# An antibody Fv against a Streptomyces Activator of Hsp90 ATPase homolog 1-like protein

The binder covers a mostly helical surface of the Streptomyces Activator of Hsp90 ATPase homolog 1-like protein, where positive charges lie among polar and hydrophobic side chains. All structures and changes in binding come from computation, not experiment.

Target: MSLNQFETVTPEGFSLPKAAVKLVNTAALAGWSTGWQWDEDSGGSPFVTVHVADRDTREYFKYTWHSRDTGTLRLRSKLHQAQAGAPWTDGPSVQAAMFRTREVADQRS

Starting Fv: VH: QVQLQESGAGLVKPSETLSLTCGVAGGSISDYNWSWIRQPPGKGLEWIGEILSSGSPNYNPSLKSRVTISVDTSKSQFSLKLSSVTAADTAVYYCARQGDPDDGGSYFEYWGQGTLVTVSS VL: DIQMTQSPSILSASVGDRVTITCRASQSILGGLAWYQQKPGKAPTLVIYDASDLQSGVPSRFSGTESGTEFTLTISSLQPDDFATYYCQQYVLPPFTFGQGTKLEIK

The predicted pose of the binder on its target:
């Protein structure tokens, strides 16, 4: 099941960034657990965090787009956890994260 | 504005190795993913492979046993070697920069002008 | 491999016409589709990415749509500069693959 980018708009009119939709949809097709959460910082600026995780190993990408300072959502945080219990480290590009989810799916088939 | 320029021998003998270099100006080679694409005269486009910003290559399975793509960041260049060529490898060869990796796109945003490589005895 | 099938192979049209070129993917590609324009003797140039987003510098008469596995490129009022060959390309699953092309000719 893929997500339509137009189904995920906040009351303030913010949509999921296209890169976030790509990551979620690719990960979902690859069988990973996916989700996102909208929130606001202490100054009231919206941000969205995408969570994609491998159902077996719990390899995890946690990417945040934030509107602070610009008024538009910009990718501000990319975090990666290699498996459950591993330390969080700087994550790769969105494209590389998408590729990783496809790579894991290929290895299982 | 990034600029790409293919260079290398335009004539290659059958069974030898086709070798091309793409020079990159106006941008950081290590920030993007890069591809080689070819087009036989009068025909369509075929993706040969890519080199990711990490230095890892991915190749079209149809060619993978004969293809090597590599990057030299100190020279702002990436290269293509295609071994054991035949007349079927005659084509215009293009190098290209992919879209921003953080935008998640593997489309070809900027292309070199292309260089014809003819495989002939 | 994901096969991309374009139609028509050749399209004859006049300046000012509205034209539509279609590309169908053999499976879902989640909007990961680009359109390229290629003039004889030149490299392809990017027109549309992500199915519907215009590349910088491309005239607004170009647009793209998607519906399921069908993708369209539309030129709302054809100009002399638009006569070229057009290719679609998917970039969701390697190997990245192109349609066979649509040649847009002067009627």

Binder residues carry H: or L: for the heavy or light chain, and target residues have no prefix. Numbering is sequential along each chain. Each variant derives from the incumbent, the best design so far, which is initially the starting Fv.

## CDR-H3 and the lysine contacts

In H:P101→D/H:D103→Q/H:G104→H, the original proline and aspartate make backbone hydrogen bonds to Q95 and K22 respectively, and the glycine grazes K22, V94, Q95 and M98. Given these replacements, the variant is expected to fall far short of the incumbent in binding. No reliable pose emerges, perhaps because the loop changes shape.

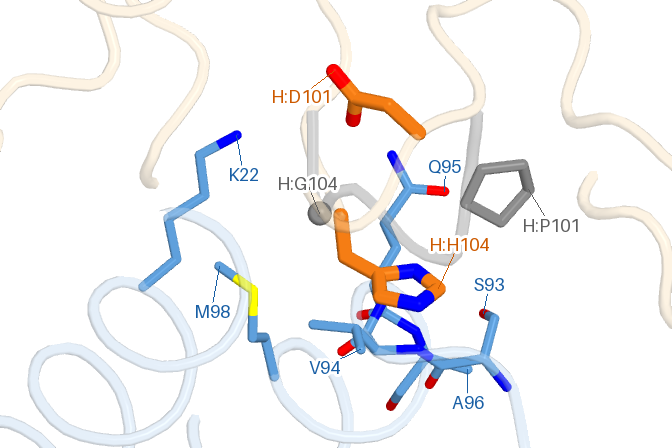
H:G104→H/H:P101→D overlaid on the incumbent's pose near K22 and Q95, with old side chains gray, new ones orange and target residues blue. Throughout, dashed lines are the polar contacts of just the one model drawn; some don't hold up in repeat predictions, and the text doesn't count them.

H:N58→S/H:D102→E/L:D53→K alters, in order, a contact with F99 and salt bridges to K78 and K18. The binder's predicted hold is much weaker. Its placement is uncertain, and the new lysine may repel K18.

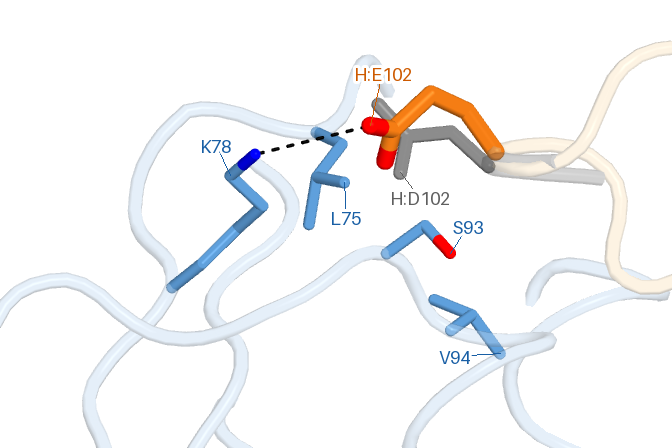
H:D102→E beside L75, K78 and S93.

H:N33→H/L:D53→W replaces a hydrogen-bond partner of Q95 and the salt-bridge partner of K18. The prediction marks it as strongly affinity-lowering. It finds no convincing pose, possibly because bulky rings cannot reproduce those polar contacts.

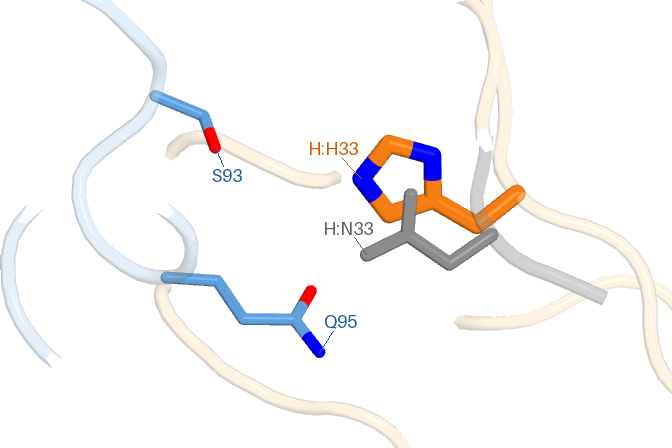
H:N33→H beside S93 and Q95.

H:G104→L/L:L30→D/L:D53→N changes the glycine near M98, the leucine against N25 and the aspartate paired with K18. Against the incumbent, it is predicted to be a far poorer binder. The interface is unresolved, and both crowding and lost charge pairing are plausible causes.

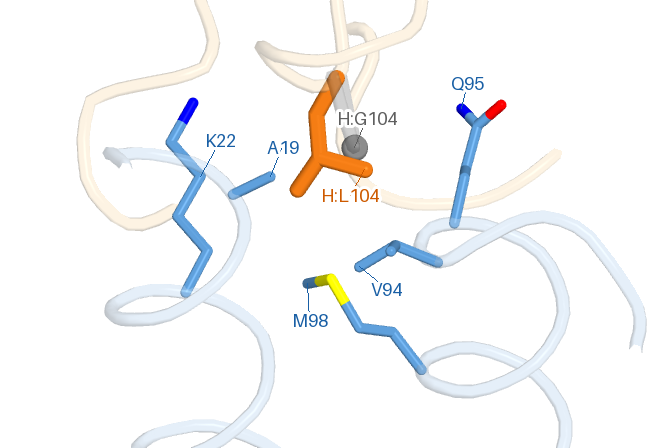
H:G104→L among K22, Q95 and M98.

H:P101→V/L:Y91→P removes the proline bonded to Q95 and puts another where tyrosine makes no lasting contact. Binding is expected to fall well below the incumbent's. No dependable pose results; since proline restricts the backbone, either replacement could reshape its loop.

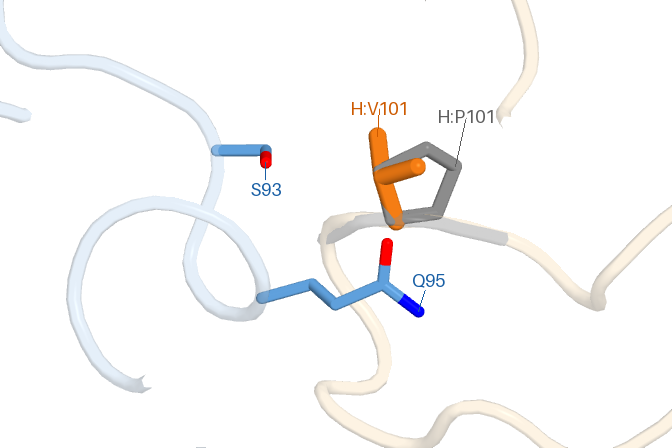
H:P101→V beside S93 and Q95.

H:P101→D/L:L30→N/L:D53→S replaces residues touching Q95, N25 and K18, respectively. In this variant, the modelled hold is far weaker. Its contacts are uncertain, although serine cannot preserve the salt bridge.

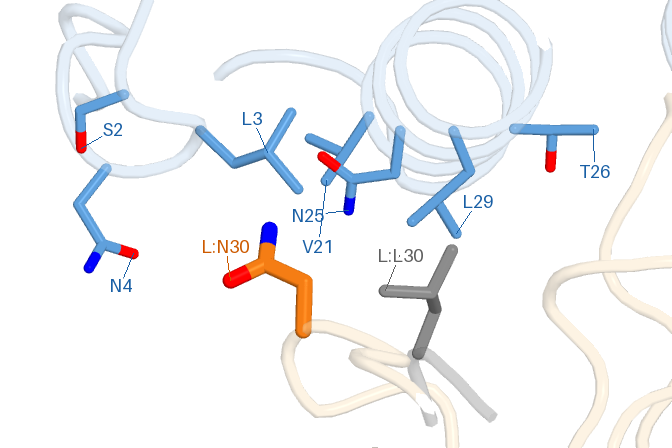
L:L30→N near N25, T26 and L29.

H:G104→D/L:D53→N adds a charge at the glycine near V94 and M98 and removes the one facing K18. It is computed to be sharply affinity-lowering. No clear pose forms, and aspartate may be costly to bury beside those hydrophobic residues.

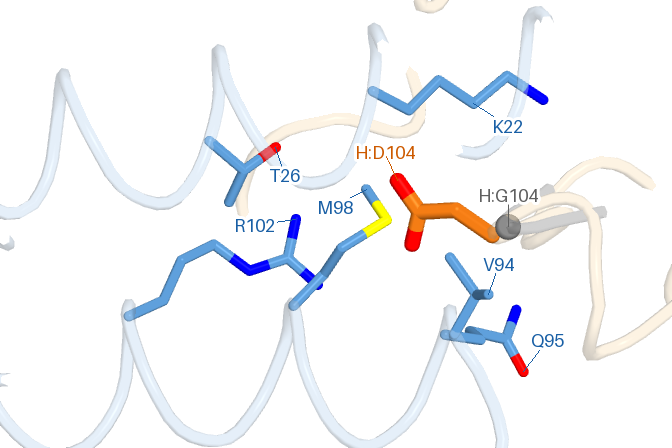
H:G104→D overlaid on the incumbent's pose near K22, V94 and M98.

H:P101→V/L:L30→V puts valine at positions contacting Q95 and N25. This is predicted to leave a much poorer binder than the incumbent. Its placement is unreliable, suggesting that hydrophobicity alone cannot substitute for the original shapes.

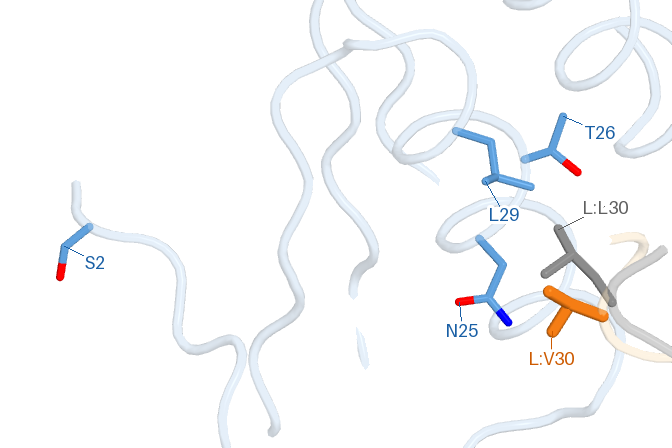
L:L30→V near N25, T26 and L29.

H:D103→S/H:G104→P changes the residue whose backbone bonds to K22, along with the adjacent glycine. The variant is expected to trail the incumbent widely in binding. The pose is unsettled, perhaps because proline distorts the turn presenting that backbone.

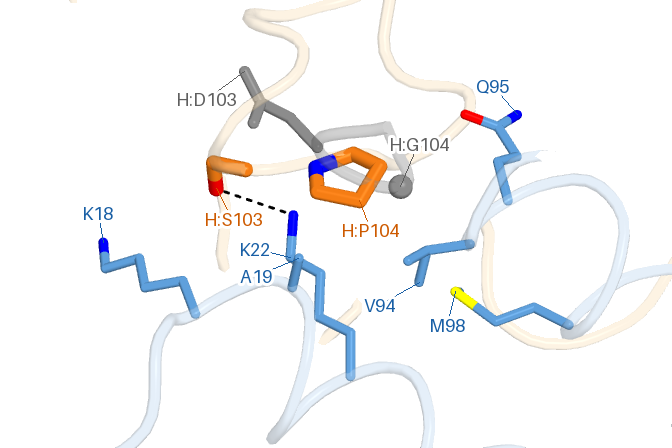
H:D103→S/H:G104→P near K22, Q95 and M98.

## The light-chain loops and their neighbours

L:D50→K/L:V92→E reverses the charge paired with K22 and replaces a valine lacking steady contacts. The predicted hold is greatly weakened. No trustworthy pose appears, and repulsion from K22 is a likely contributor.

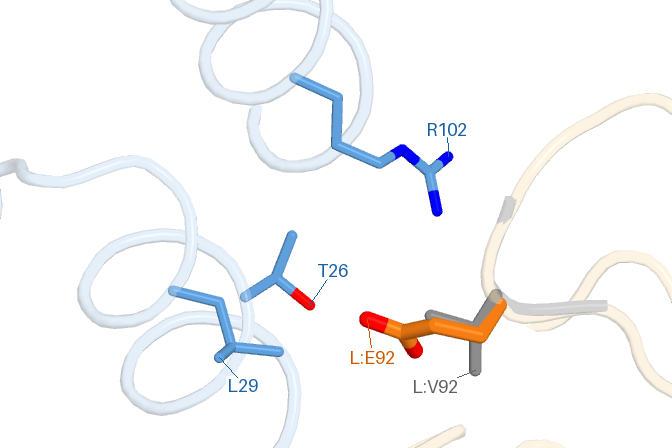
L:V92→E overlaid on the incumbent's pose near T26, L29 and R102.

H:L52→N/L:V92→I changes two residues that make no consistent target contact. The variant is predicted to be affinity-enhancing and becomes the incumbent. H:N52 still has no steady partner, while L:I92 brushes T26, M98 and F99. The extra carbon may improve the fit, but such light contacts do not fully explain the gain.

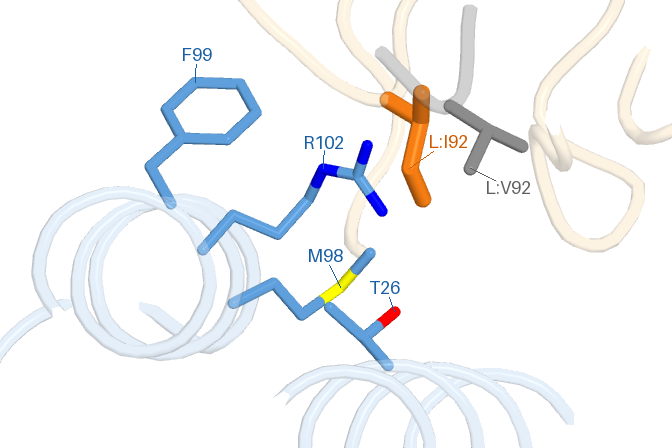
L:V92→I near T26, M98 and F99.

L:L30→I/L:G32→F/L:F96→Y alters the leucine against N25, a glycine without stable contacts and a phenylalanine now resting on F99. Against the new incumbent, it is predicted to bind far more poorly. The pose is indeterminate; the added ring or hydroxyl could crowd the interface.

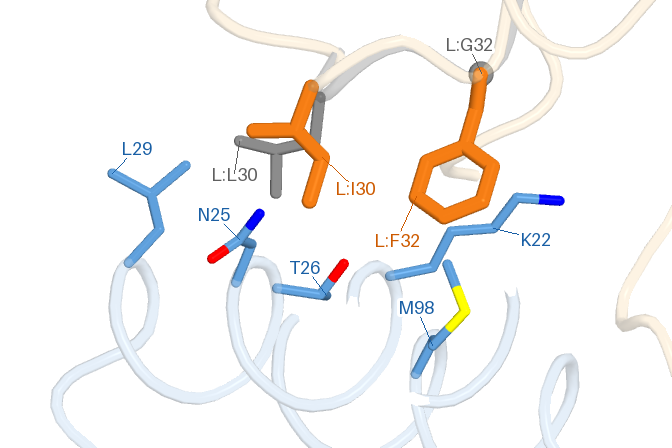
L:L30→I/L:G32→F overlaid on the incumbent's pose near K22, N25 and M98.

## The CDR-H3 tip and the surface around M98

H:D102→N/H:D103→K/H:G104→N replaces the aspartates contacting K78 and K22, plus the neighbouring glycine. Given these replacements, expected binding falls far short of the incumbent's. No credible pose remains, plausibly because a more positive loop suits the target's lysines poorly.

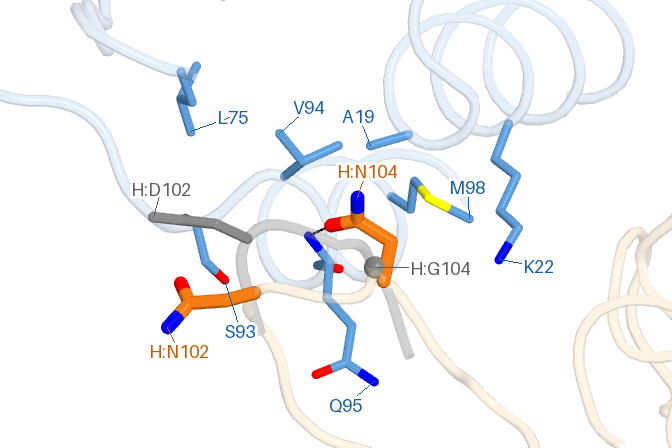
H:D102→N/H:G104→N near K22, L75 and Q95.

H:G104→A/L:Q27→E/L:L30→I changes the same glycine, a glutamine skimming R102 and the leucine against N25. The modelled hold is much stronger, and this variant becomes the incumbent. H:A104 nestles against K22 and M98 and makes a backbone hydrogen bond to K22, L:E27 forms a salt bridge with R102, and L:I30 keeps the N25 contact. Packing also appears between H:P101 and Q95, L:D50 and K18, and L:I92 and K22. A methyl group may fill a gap too small for larger side chains while glutamate secures the edge, though neither effect is isolated.

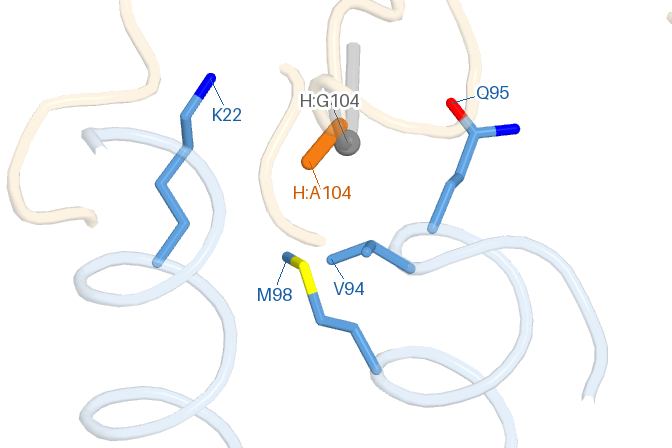
H:G104→A among K22, V94, Q95 and M98.

H:N52→Y/L:I92→V replaces an asparagine without steady contacts and shortens the isoleucine lying against K22 and M98. It is computed to be affinity-lowering, so the incumbent stays. H:Y52 reaches F99, but L:V92 only grazes N25, T26 and M98, and the L:E27 salt bridge disappears. These losses apparently outweigh the new aromatic contact.

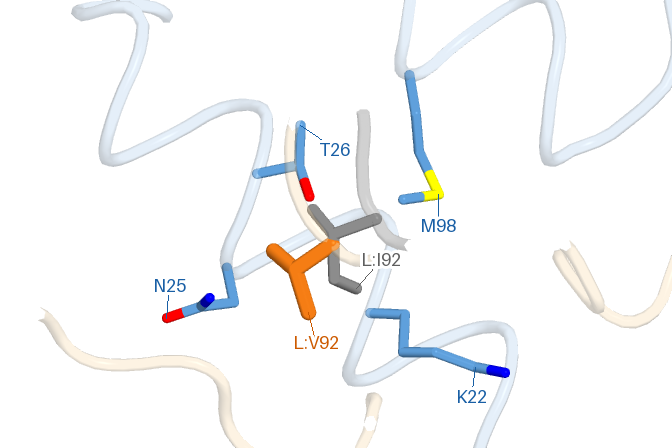
L:I92→V near K22, T26 and M98.

## The contacts around Q95

H:D102→V/H:S106→L replaces the salt-bridge partner of K78 and a serine hydrogen-bonded to Q95. The predicted result is a far poorer binder than the incumbent. H:V102 disengages, H:L106 meets Q95 and M98, and the pose shifts. H:E50 gains contacts with F99 and R102, but H:P101 loses its backbone bond to Q95. The original polar pair probably helps position the loop.

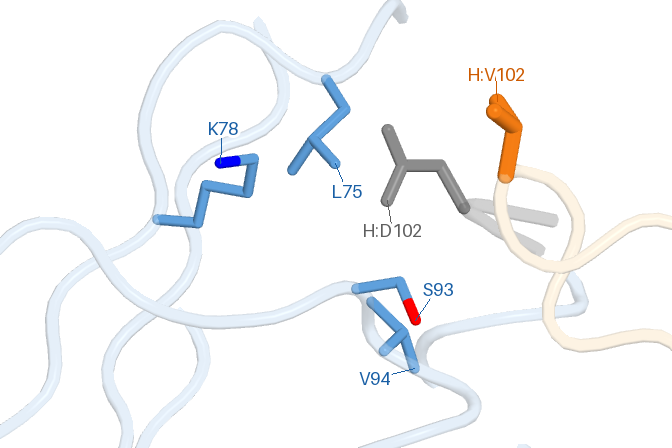
H:D102→V beside L75, K78 and S93.

H:S106→Y/L:S52→R enlarges the serine bonded to Q95 and another that lightly touches K18. The variant is expected to bind far less well than the incumbent. Its pose is uncertain, and tyrosine may be too large beside Q95.

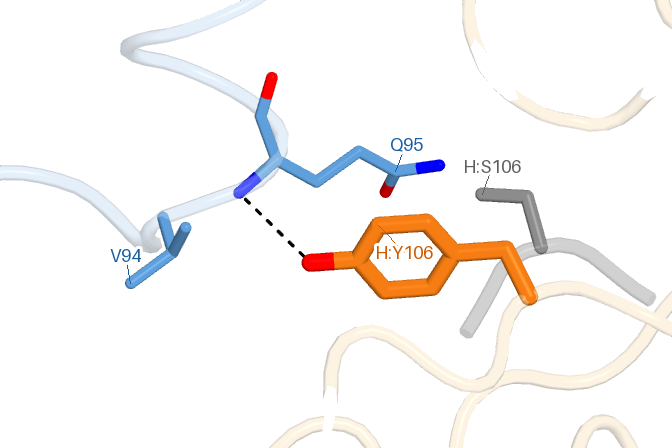
H:S106→Y beside V94 and Q95.

H:P101→V/H:A104→D/L:I30→F replaces the proline against S93 and Q95, the alanine against K22 and M98, and the isoleucine against N25. The predicted hold is much weaker. L:F30 spreads across N25, T26 and L29, but H:V101 merely brushes S93, H:D104 scarcely reaches K22, and H:D103 loses its backbone bond. Broader light-chain packing seems unable to offset a loosened CDR-H3.

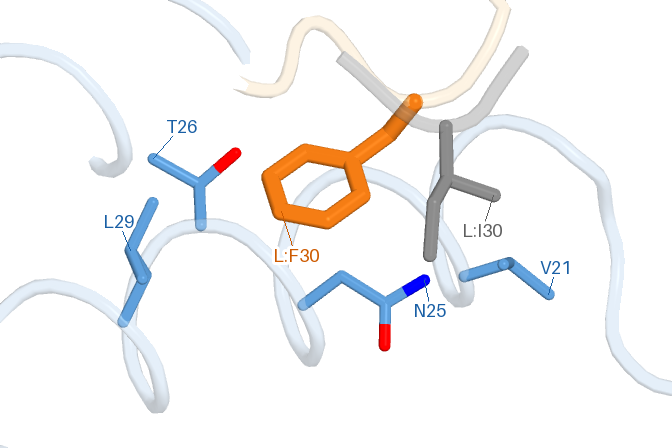
L:I30→F beside N25, T26 and L29.

## What the target surface favors

The best design carries H:L52→N/H:G104→A/L:Q27→E/L:L30→I/L:V92→I. It has a confidently modelled interface and is predicted to bind far better than the starting Fv.

Final Fv: VH: QVQLQESGAGLVKPSETLSLTCGVAGGSISDYNWSWIRQPPGKGLEWIGEINSSGSPNYNPSLKSRVTISVDTSKSQFSLKLSSVTAADTAVYYCARQGDPDDAGSYFEYWGQGTLVTVSS VL: DIQMTQSPSILSASVGDRVTITCRASESIIGGLAWYQQKPGKAPTLVIYDASDLQSGVPSRFSGTESGTEFTLTISSLQPDDFATYYCQQYILPPFTFGQGTKLEIK

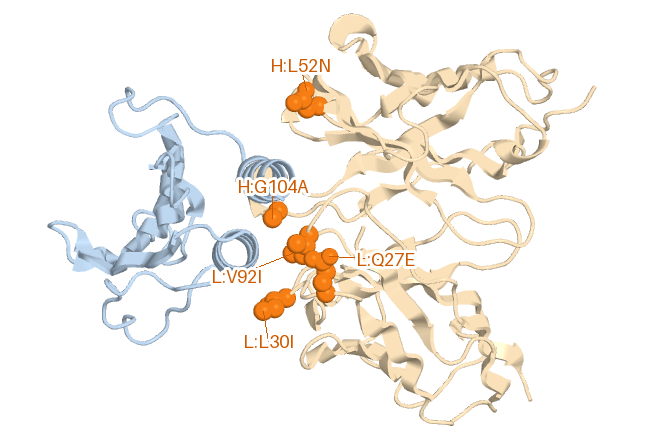
The final complex, with the target pale blue, the binder pale orange and side chains differing from the start as orange spheres.

The predictions favor a closely fitted CDR-H3, with proline at H:101 and serine at H:106 engaging Q95, the H:D103 backbone bonded to K22, and a small alanine at H:104 against K22 and M98. Around it, they favor acidic partners for the target's positive charges: H:D102 for K78, L:D50 for K22, L:D53 for K18 and L:E27 for R102. Nonpolar light-chain residues complete the fit, with L:I30 on N25, L:I92 on K22 and M98, L:L93 on R102, and L:P94 and L:F96 on F99.

The predictions disfavor removing or reversing the charges facing the lysines, replacing H:P101, exceeding alanine's size at H:104 and adding bulk at H:106. Because every variant combines replacements, these preferences for individual positions remain inferences.